# A 70-residue minibinder against a PBP-family phospholipid-binding protein

The target is a phospholipid-binding protein of the PBP family from Bifidobacteriaceae; the sequence shown may be one domain of it.

Target sequence: MKISADFTTIPEDFTGAAAAENKLEGTPIVSYPFYIDEMQPEVRYLHWQLTDPDSIPVCGFEWIHWSATNVPVDALMFDFNDSHALQIPTDFSRAMPAMIPEAAQGRTSAASKFVGSTNPAVTMRYNGPTPPDQPHGYVLHVWGTATPLPQMNQGFWLNELYHKIRAHEGPIDEAEITLMANPAE

Starting minibinder sequence: DKARARATNDAFAKLMDPLARDPGITPAQIRALFEQFVRENGGDPDDPNVQRRSAKQREIVEKLVARKAQ

Backbone model:
């Protein structure tokens, strides 16, 4: 498996620098596009997390920005008709509940006691990078499985995804990419 | 041309999201909007070459139509 994006720095439209119409409760909610290529042939379901390990010096833990599970490969487009790269399109996080009801999105750190959001349109969606004072590296990790992970409900915590991945019987394809994001001004 | 294909796929996703959310939209309305999308992005929906290039998009559209017809 190989992950790519058309950028190495996340464009402002997907970060704290986004326009107000692309934010909810001050949180950027429009997810950036990315591409998955070179999957092992048995992969039929995708799962991912987006985390900020550079938040550890800030708050003592990695910040959870997005997670998804049980995304069928068959629900996705290729980035070109003759390409093997699957496209995760722009704003996919908000499109998923209606387009792919069999998939689930996990809770972000906005649902934690440190933020206290109760709005599912924030807590169970992509939360864009908002590094406070310096660029951070945001780590997107993707897993691929032949069968869906059982009993994954909307609003799962990321530890539940880890338990299901570790318990999964069969091959797991995986990759990660780090993309930078700048502070908003 | 990869950049154009990626932009077309993003535009397709933007078409489909509000259709999936609309509880009152009919299969006929969904198909009509998809045919208009094809005219704007690929050409004549009745052209076999256009149909071949849009086959995956049509597959996704028909899955949504099947859910709406239930």
């Amino acid at each position: 498996m190989k992950i790519s994006a058309d950028f190495t720095t996340i464009p402002e439209d997907f970060t704290g620098a986004a326009a107000a119409e692309n934010k909810l409760e001050g949180t950027p909610i429009v997810s950036y596009p990315f591409y998955i290529d070179e999957m092992q042939p048995e992969v039929r379901y995708l799962h991912w997390q987006l985390t900020d390990p550079d938040s550890i010096p800030v708050c003592g833990f990695e910040w959870i920005h997005w997670s998804a599970t049980n995304v069928p490969v068959d629900a996705l487009m290729f980035d070109f008709n003759d390409s093997h790269a699957l496209q995760i399109p722009t704003d996919f996080s908000r499109a998923m509940p209606a387009m792919i009801p069999e998939a689930a999105q996990g809770r972000t750190s906005a649902a934690s006691k440190f933020v206290g959001s109760t709005n599912p349109a924030v807590t169970m969606r992509y939360n864009g990078p908002t590094p406070p004072d310096q660029p951070h590296g945001y780590v997107l990790h993707v897993w691929g499985t032949a069968t869906p992970l059982p009993q994954m409900n909307q609003g799962f915590w990321l530890n539940e995804l880890y338990h299901k991945i570790r318990a999964h019987e069969g091959p797991i394809d995986e990759a990660e990419i780090t993309l930078m994001a700048n502070p908003a001004e | 041309d990869k950049a154009r294909a990626r932009a077309t796929n993003d535009a397709f996703a933007k078409l489909m999201d509000p259709l999936a959310r609309d509880p009152g939209i009919t299969p006929a309305q969904i198909r009509a909007l998809f045919e208009q999308f094809v005219r704007e992005n690929g050409g004549d929906p009745d052209d076999p070459n256009v149909q071949r290039r849009s086959a995956k998009q049509r597959e996704i559209v028909e899955k949504l139509v099947a859910r709406k017809a239930q």

Everything said here about structure and binding, outcomes included, is computed; nothing has been measured.

## Helix 1 beside F80, Q87 and T90

Step 1 takes the starting design as the parent and combines two substitutions, D10Y in helix 1 and K56R in helix 3. In the parent, binder D10 hydrogen-bonds to target Q87 and T90, including the T90 backbone. Binder K56 hydrogen-bonds to the backbone of target D74 and lies against D74 and M77. In our computational screen, D10Y with K56R is predicted to weaken binding greatly, and the parent stays. The model gives no dependable placement for either new side chain. Tyrosine lacks aspartate's charge, which may matter beside Q87 and T90, but the pair cannot be separated here.

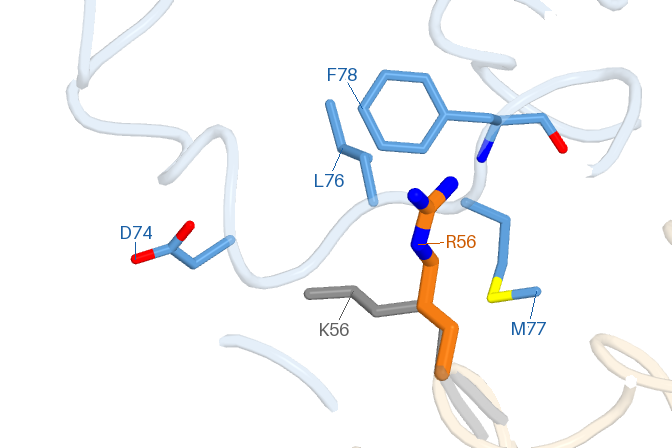
K56R near target residues D74, L76, M77 and F78, with the old side chain in gray, the new one in orange and the target in blue. Here and below, any dashes link polar atoms that lie close in one sampled model; the text goes by what most predictions agree on, which may be fewer bonds.

Step 2 makes the substitution A5K in helix 1. The parent's A5 is a small side chain resting against target F80. Curator note: with A5K in place, the binder plausibly binds the target worse, by prediction, and the parent is kept. The position of K5 is not modelled reliably, so no new contacts can be read. A likely reason is that a long, charged side chain suits the neighborhood of aromatic F80 less well than a small apolar one.

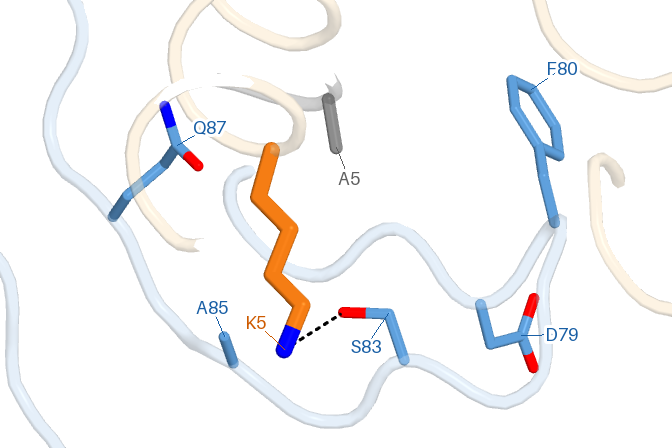
A5K near target residues D79, F80, S83, A85 and Q87.

Step 3 combines R6K in helix 1 with R67A in helix 3. In the parent, binder R6 forms salt bridges with target D6 and D79, lies against Y35, D79 and Q87, and hydrogen-bonds to Q87 through its own backbone. Binder R67 reaches the backbone of target A98 with a side-chain hydrogen bond. The consequence of R6K with R67A for complex formation is a large predicted loss, so the parent is unchanged. Neither new residue has a trustworthy modelled position. R67A removes a charged, hydrogen-bonding side chain, while R6K keeps the charge on a smaller group; either could contribute, and the step does not say which.

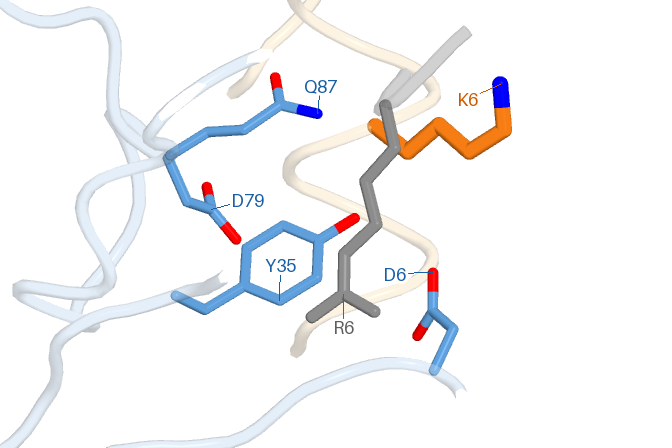
R6K near target residues D6, Y35, D79 and Q87.

Step 4 combines A5M in helix 1 with R67K in helix 3. As before, the parent's A5 rests on target F80 and its R67 hydrogen-bonds to the backbone of A98. In our computational screen, A5M with R67K is predicted to leave binding about unchanged, and the parent is retained. The binder adopts a different pose, in which M5 lies against target Y35, D79, A85 and L86, while K67 holds no lasting contact. Methionine is larger than alanine but uncharged, which probably helps position 5 accept it where lysine fares worse.

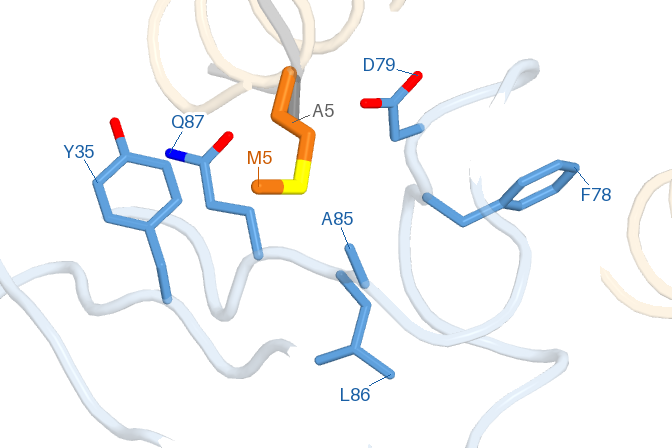
A5M near target residues Y35, F78, D79, A85, L86 and Q87.

Step 5 makes the substitution D10L in helix 1. The parent's D10 supplies the hydrogen bonds to target Q87 and T90 described in step 1. Curator note: with D10L in place, the binder plausibly binds the target much worse, by prediction, and the parent stands. L10 has no reliably modelled contacts. Leucine cannot form side-chain hydrogen bonds, so losing those to Q87 and T90 is the probable cause.

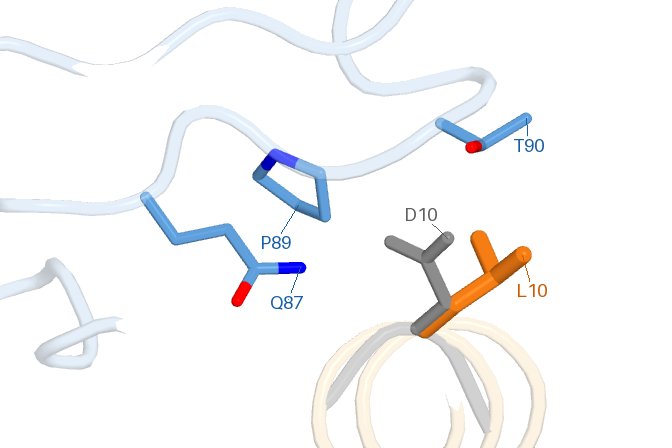
D10L near target residues Q87, P89 and T90.

## The two ends of helix 1

Step 6 makes the substitution R21E, near the end of helix 1. In the parent, the side chain of R21 hydrogen-bonds to the backbone of target R94. The consequence of R21E for complex formation is a large predicted loss, and the parent remains. The model does not settle on a position for E21. Glutamate is shorter and reverses the charge, so it probably cannot replace arginine's hydrogen bond here.

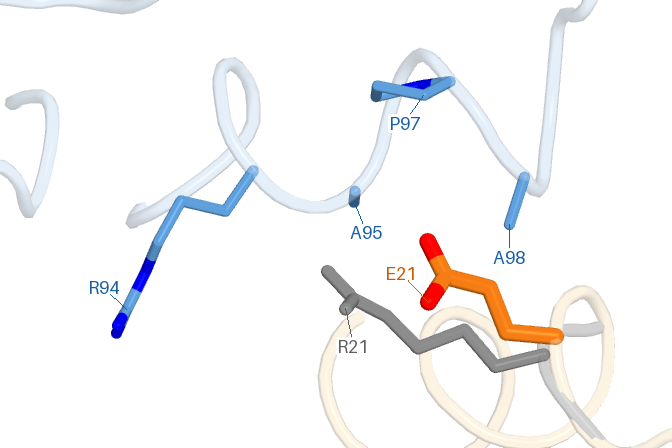
R21E near target residues R94, A95, P97 and A98.

Step 7 makes the substitution K2S, near the start of helix 1. The parent's K2 has only a light contact with target D79. In our computational screen, K2S is predicted to weaken binding greatly, so the parent is kept. S2 cannot be placed with confidence. Serine removes a positive charge close to an acidic target residue, which may be part of the reason, though so slight a contact does not explain so large an effect.

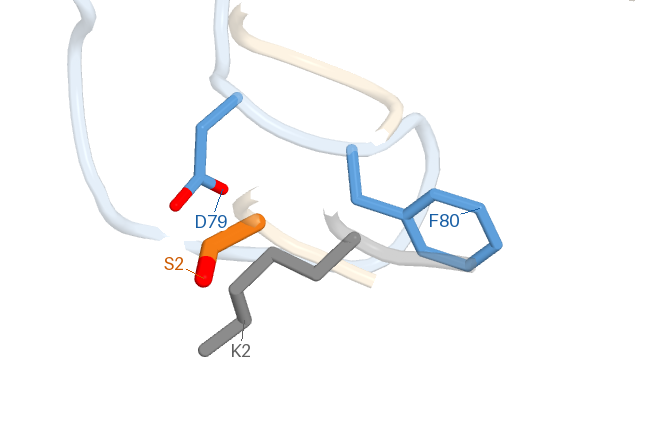
K2S near target residues D79 and F80.

## Around M99, from helix 1 to helix 3

Step 8 makes the substitution A13Y in the middle of helix 1. The parent's A13 touches only target P89. Curator note: with A13Y in place, the binder plausibly binds the target better, by prediction, and this design becomes the parent. Y13 lies against target P89, F92, M99 and I100, and its side chain hydrogen-bonds to the backbone of A75. The pose also shifts: binder R6 exchanges its salt bridges with D6 and D79 for one with D37, K2 pairs with D37 and meets A85, and A5 leaves F80. The likely benefit is a large aromatic ring among apolar neighbors, with a hydroxyl that can still hydrogen-bond.

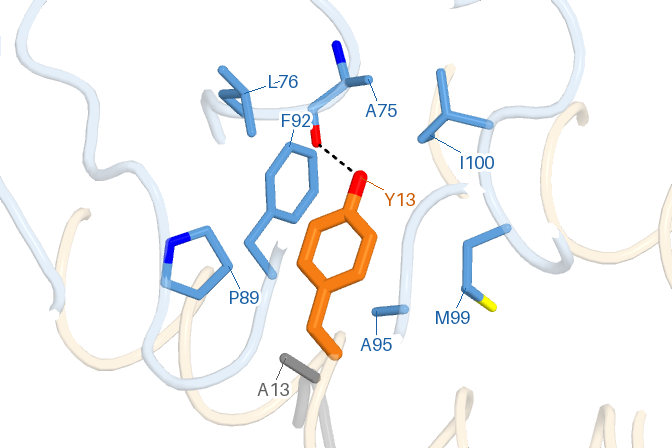
A13Y near target residues A75, L76, P89, F92, A95, M99 and I100.

Step 9 makes the substitution L64Q in helix 3. In the parent, L64 makes slight contact with target M99. The consequence of L64Q for complex formation is a large predicted loss, and the A13Y design remains the parent. Q64 has no dependable modelled position. Glutamine is polar where leucine is apolar, which probably suits the surroundings of M99 poorly, although the original contact is too light to account for the whole effect.

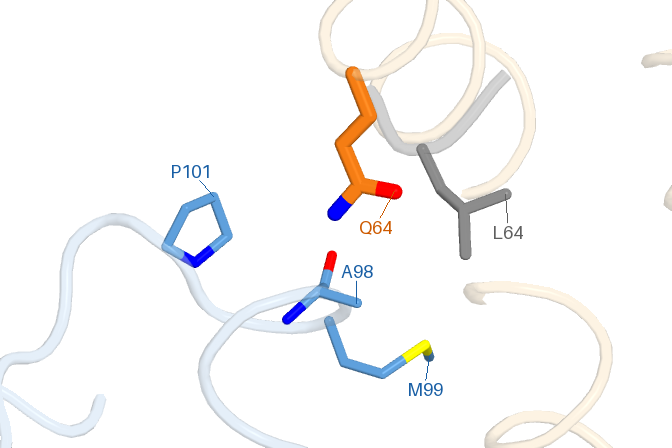
L64Q near target residues A98, M99 and P101.

Step 10 makes the substitution R67K in helix 3, this time alone. The parent's R67 hydrogen-bonds to the backbone of target A98 and lies against P101. In our computational screen, R67K is predicted to leave binding about unchanged, and the parent is retained. K67 only grazes P97 and A98, and binder I60 loses its contact with A75. Lysine keeps the positive charge, which may be enough at this position.

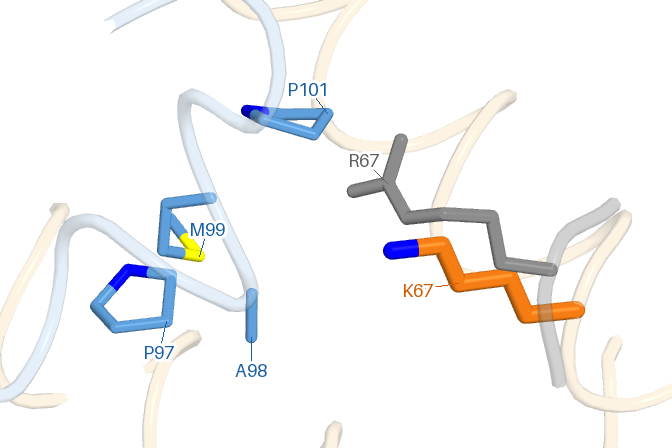
R67K near target residues P97, A98, M99 and P101.

Step 11 combines three substitutions in helix 1: Y13A, M16Q and D17Y. In the parent, Y13 makes the contacts gained in step 8, M16 lies against target M99, and D17 lies against A95. Curator note: with Y13A, M16Q and D17Y in place, the binder plausibly binds the target much worse, by prediction, and the parent is unchanged. None of the three new side chains is placed reliably. Y13A removes the aromatic ring and M16Q puts a polar group beside M99; both plausibly hurt, but the shares of the three cannot be told apart.

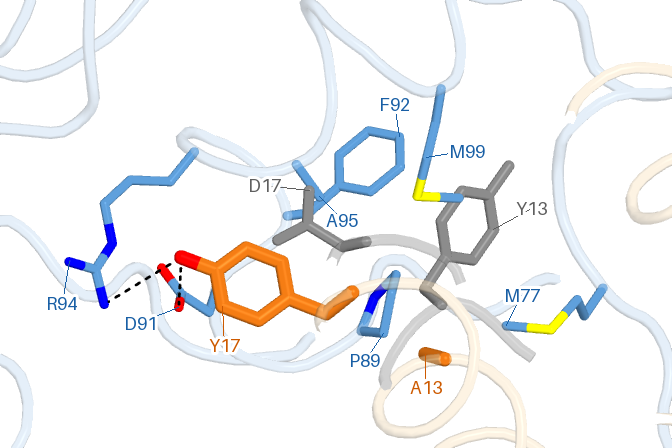
D17Y and Y13A near target residues M77, P89, D91, F92, R94, A95 and M99.

Step 12 makes the substitution L64Y in helix 3. L64 is the residue lightly touching target M99. The consequence of L64Y for complex formation is a large predicted loss, so the parent stays. Here the new side chain is placed: Y64 lies against A98 and M99, while binder D10 loses its hydrogen bond to Q87. The added contact brings no predicted benefit. Tyrosine's extra bulk may disturb the fit, but the contacts do not fully explain the result.

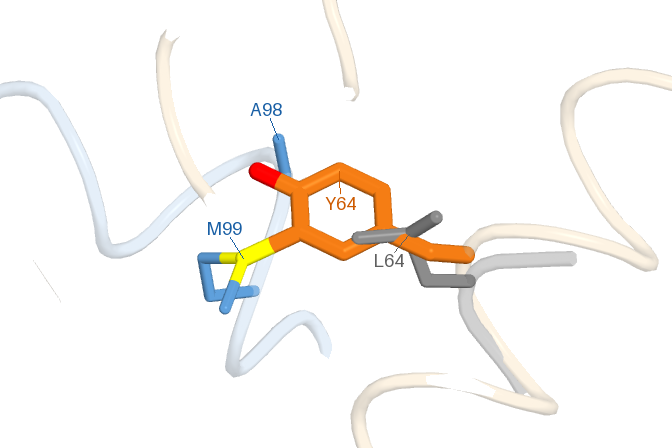
L64Y near target residues A98 and M99.

## Helix 1 near F78, and the outlying positions

Step 13 combines A3Q and T8I, both in helix 1. In the parent, A3 has no lasting target contact and T8 lies against target F78. In our computational screen, A3Q with T8I is predicted to strengthen binding, and the pair is carried forward in a new parent. Q3 still makes no lasting contact, and I8 still lies against F78. Isoleucine is more apolar than threonine and may suit F78 better, though A3Q could also contribute.

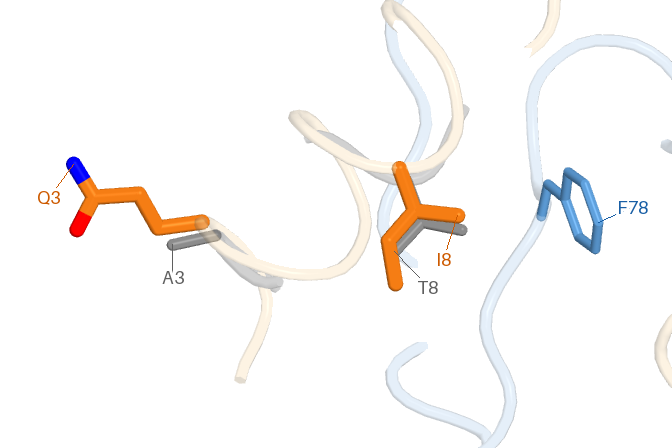
T8I and A3Q near target residue F78.

Step 14 makes the substitution Q36K in helix 2. The parent's Q36 has no lasting contact with the target. Curator note: with Q36K in place, the binder plausibly binds the target better, by prediction, and becomes the parent. K36 makes no lasting contact either, so the interface offers no explanation for the gain.

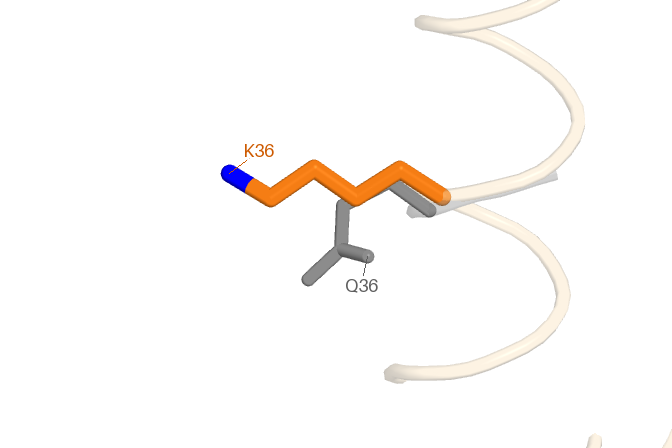
Q36K in helix 2, with no target residue close enough to be drawn.

Step 15 combines D1T in the leading loop with S54F and K56M in helix 3. In the parent, D1 lightly touches target N81 and S83, and S54 lies against F78 and F80. K56 meets D74 and A75 and forms a salt bridge with E102. The consequence of D1T, S54F and K56M for complex formation is a large predicted loss, and the parent is kept. No confident position emerges for any of the new residues. K56M removes a positive charge facing acidic residues, a plausible contributor, but the three are not separated.

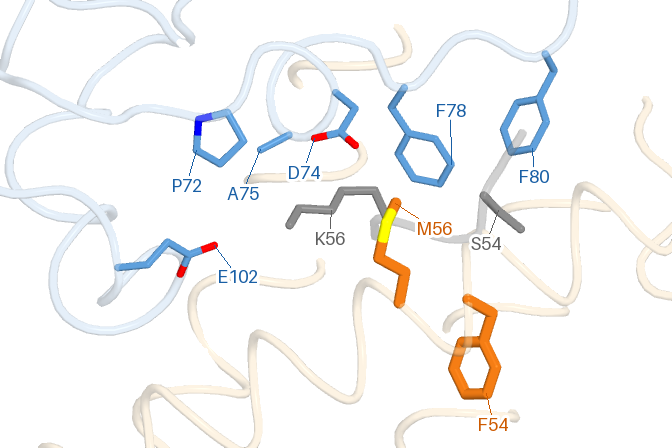
K56M and S54F near target residues P72, D74, A75, F78, F80 and E102.

Step 16 combines A28E in helix 2, G42D in a loop and V50T in helix 3. In the parent, A28 has no lasting target contact, while G42 and V50 each touch target F80 only slightly. In our computational screen, A28E, G42D and V50T together are predicted to strengthen binding, and all three are carried forward. None of the new residues holds a lasting contact. Instead the pose shifts: binder R6 regains its salt bridge with D6 and its backbone hydrogen bond to Q87, N9 meets M77, and the salt bridges of K2 and R6 with D37 disappear. The recovered R6 contacts may help, but which substitution prompts the shift is unknown.

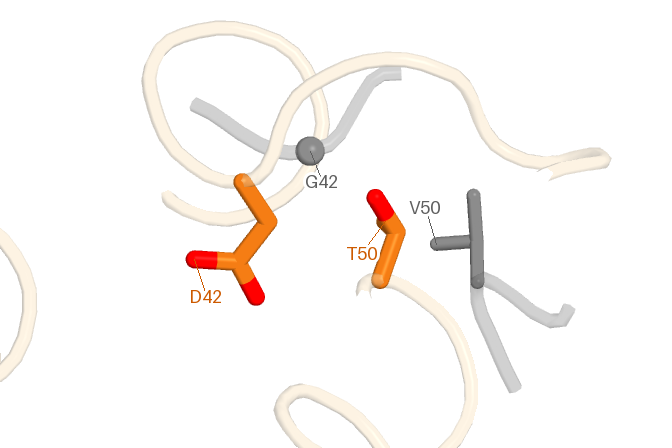
V50T and G42D, with no target residue close enough to be drawn.

The design from step 16 is the overall best, predicted to bind far better than the starting design.

Final minibinder sequence: DKQRARAINDAFYKLMDPLARDPGITPEQIRALFEKFVRENDGDPDDPNTQRRSAKQREIVEKLVARKAQ

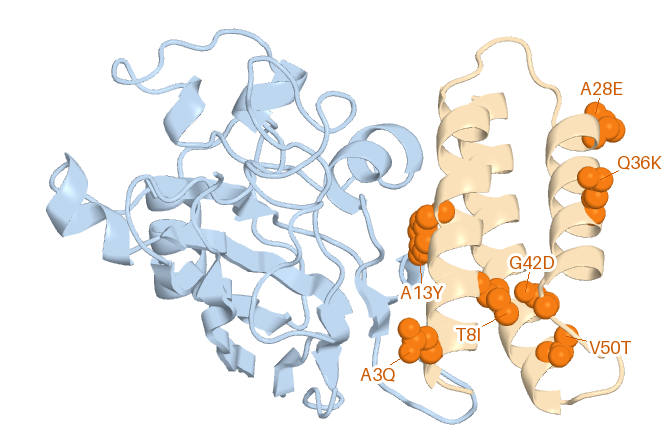
The whole final complex, with the target in pale blue, the binder in pale orange and the side chains that differ from the start as orange spheres.

## What this target wants from a binder

The predictions favor a helix 1 that mixes charged, polar and apolar side chains in a set order. Position 10 favors aspartate, which hydrogen-bonds to target Q87 and T90; leucine alone is costly there. Position 21 favors arginine, which reaches the backbone of R94, and a negative charge is best avoided. Position 2 favors lysine over serine. Arginine at position 6 suits target D6 and D79, but its replacement is tried only alongside R67A, so its own weight is uncertain.

Between these lie the apolar contacts. Position 13 favors tyrosine over alanine, among target residues such as P89 and M99. Position 5 favors a small or uncharged side chain over lysine. Isoleucine at position 8, beside F78, is a reasonable choice, though it arrives together with A3Q. M16 and D17 are best left alone, as their only test is a joint one with a large predicted loss.

In helix 3, position 64 favors leucine near M99, since both a polar and a bulky aromatic replacement are costly. Position 67 accepts arginine or lysine. Lysine at position 56 faces D74 and, in some poses, E102; both of its replacements come in losing combinations, so keeping it is prudent rather than proven necessary.

Away from the contacts, Q36K is favored by itself, while A28E, G42D and V50T are favored only as a group. Such positions deserve attention, even though the modelled contacts do not show why they matter.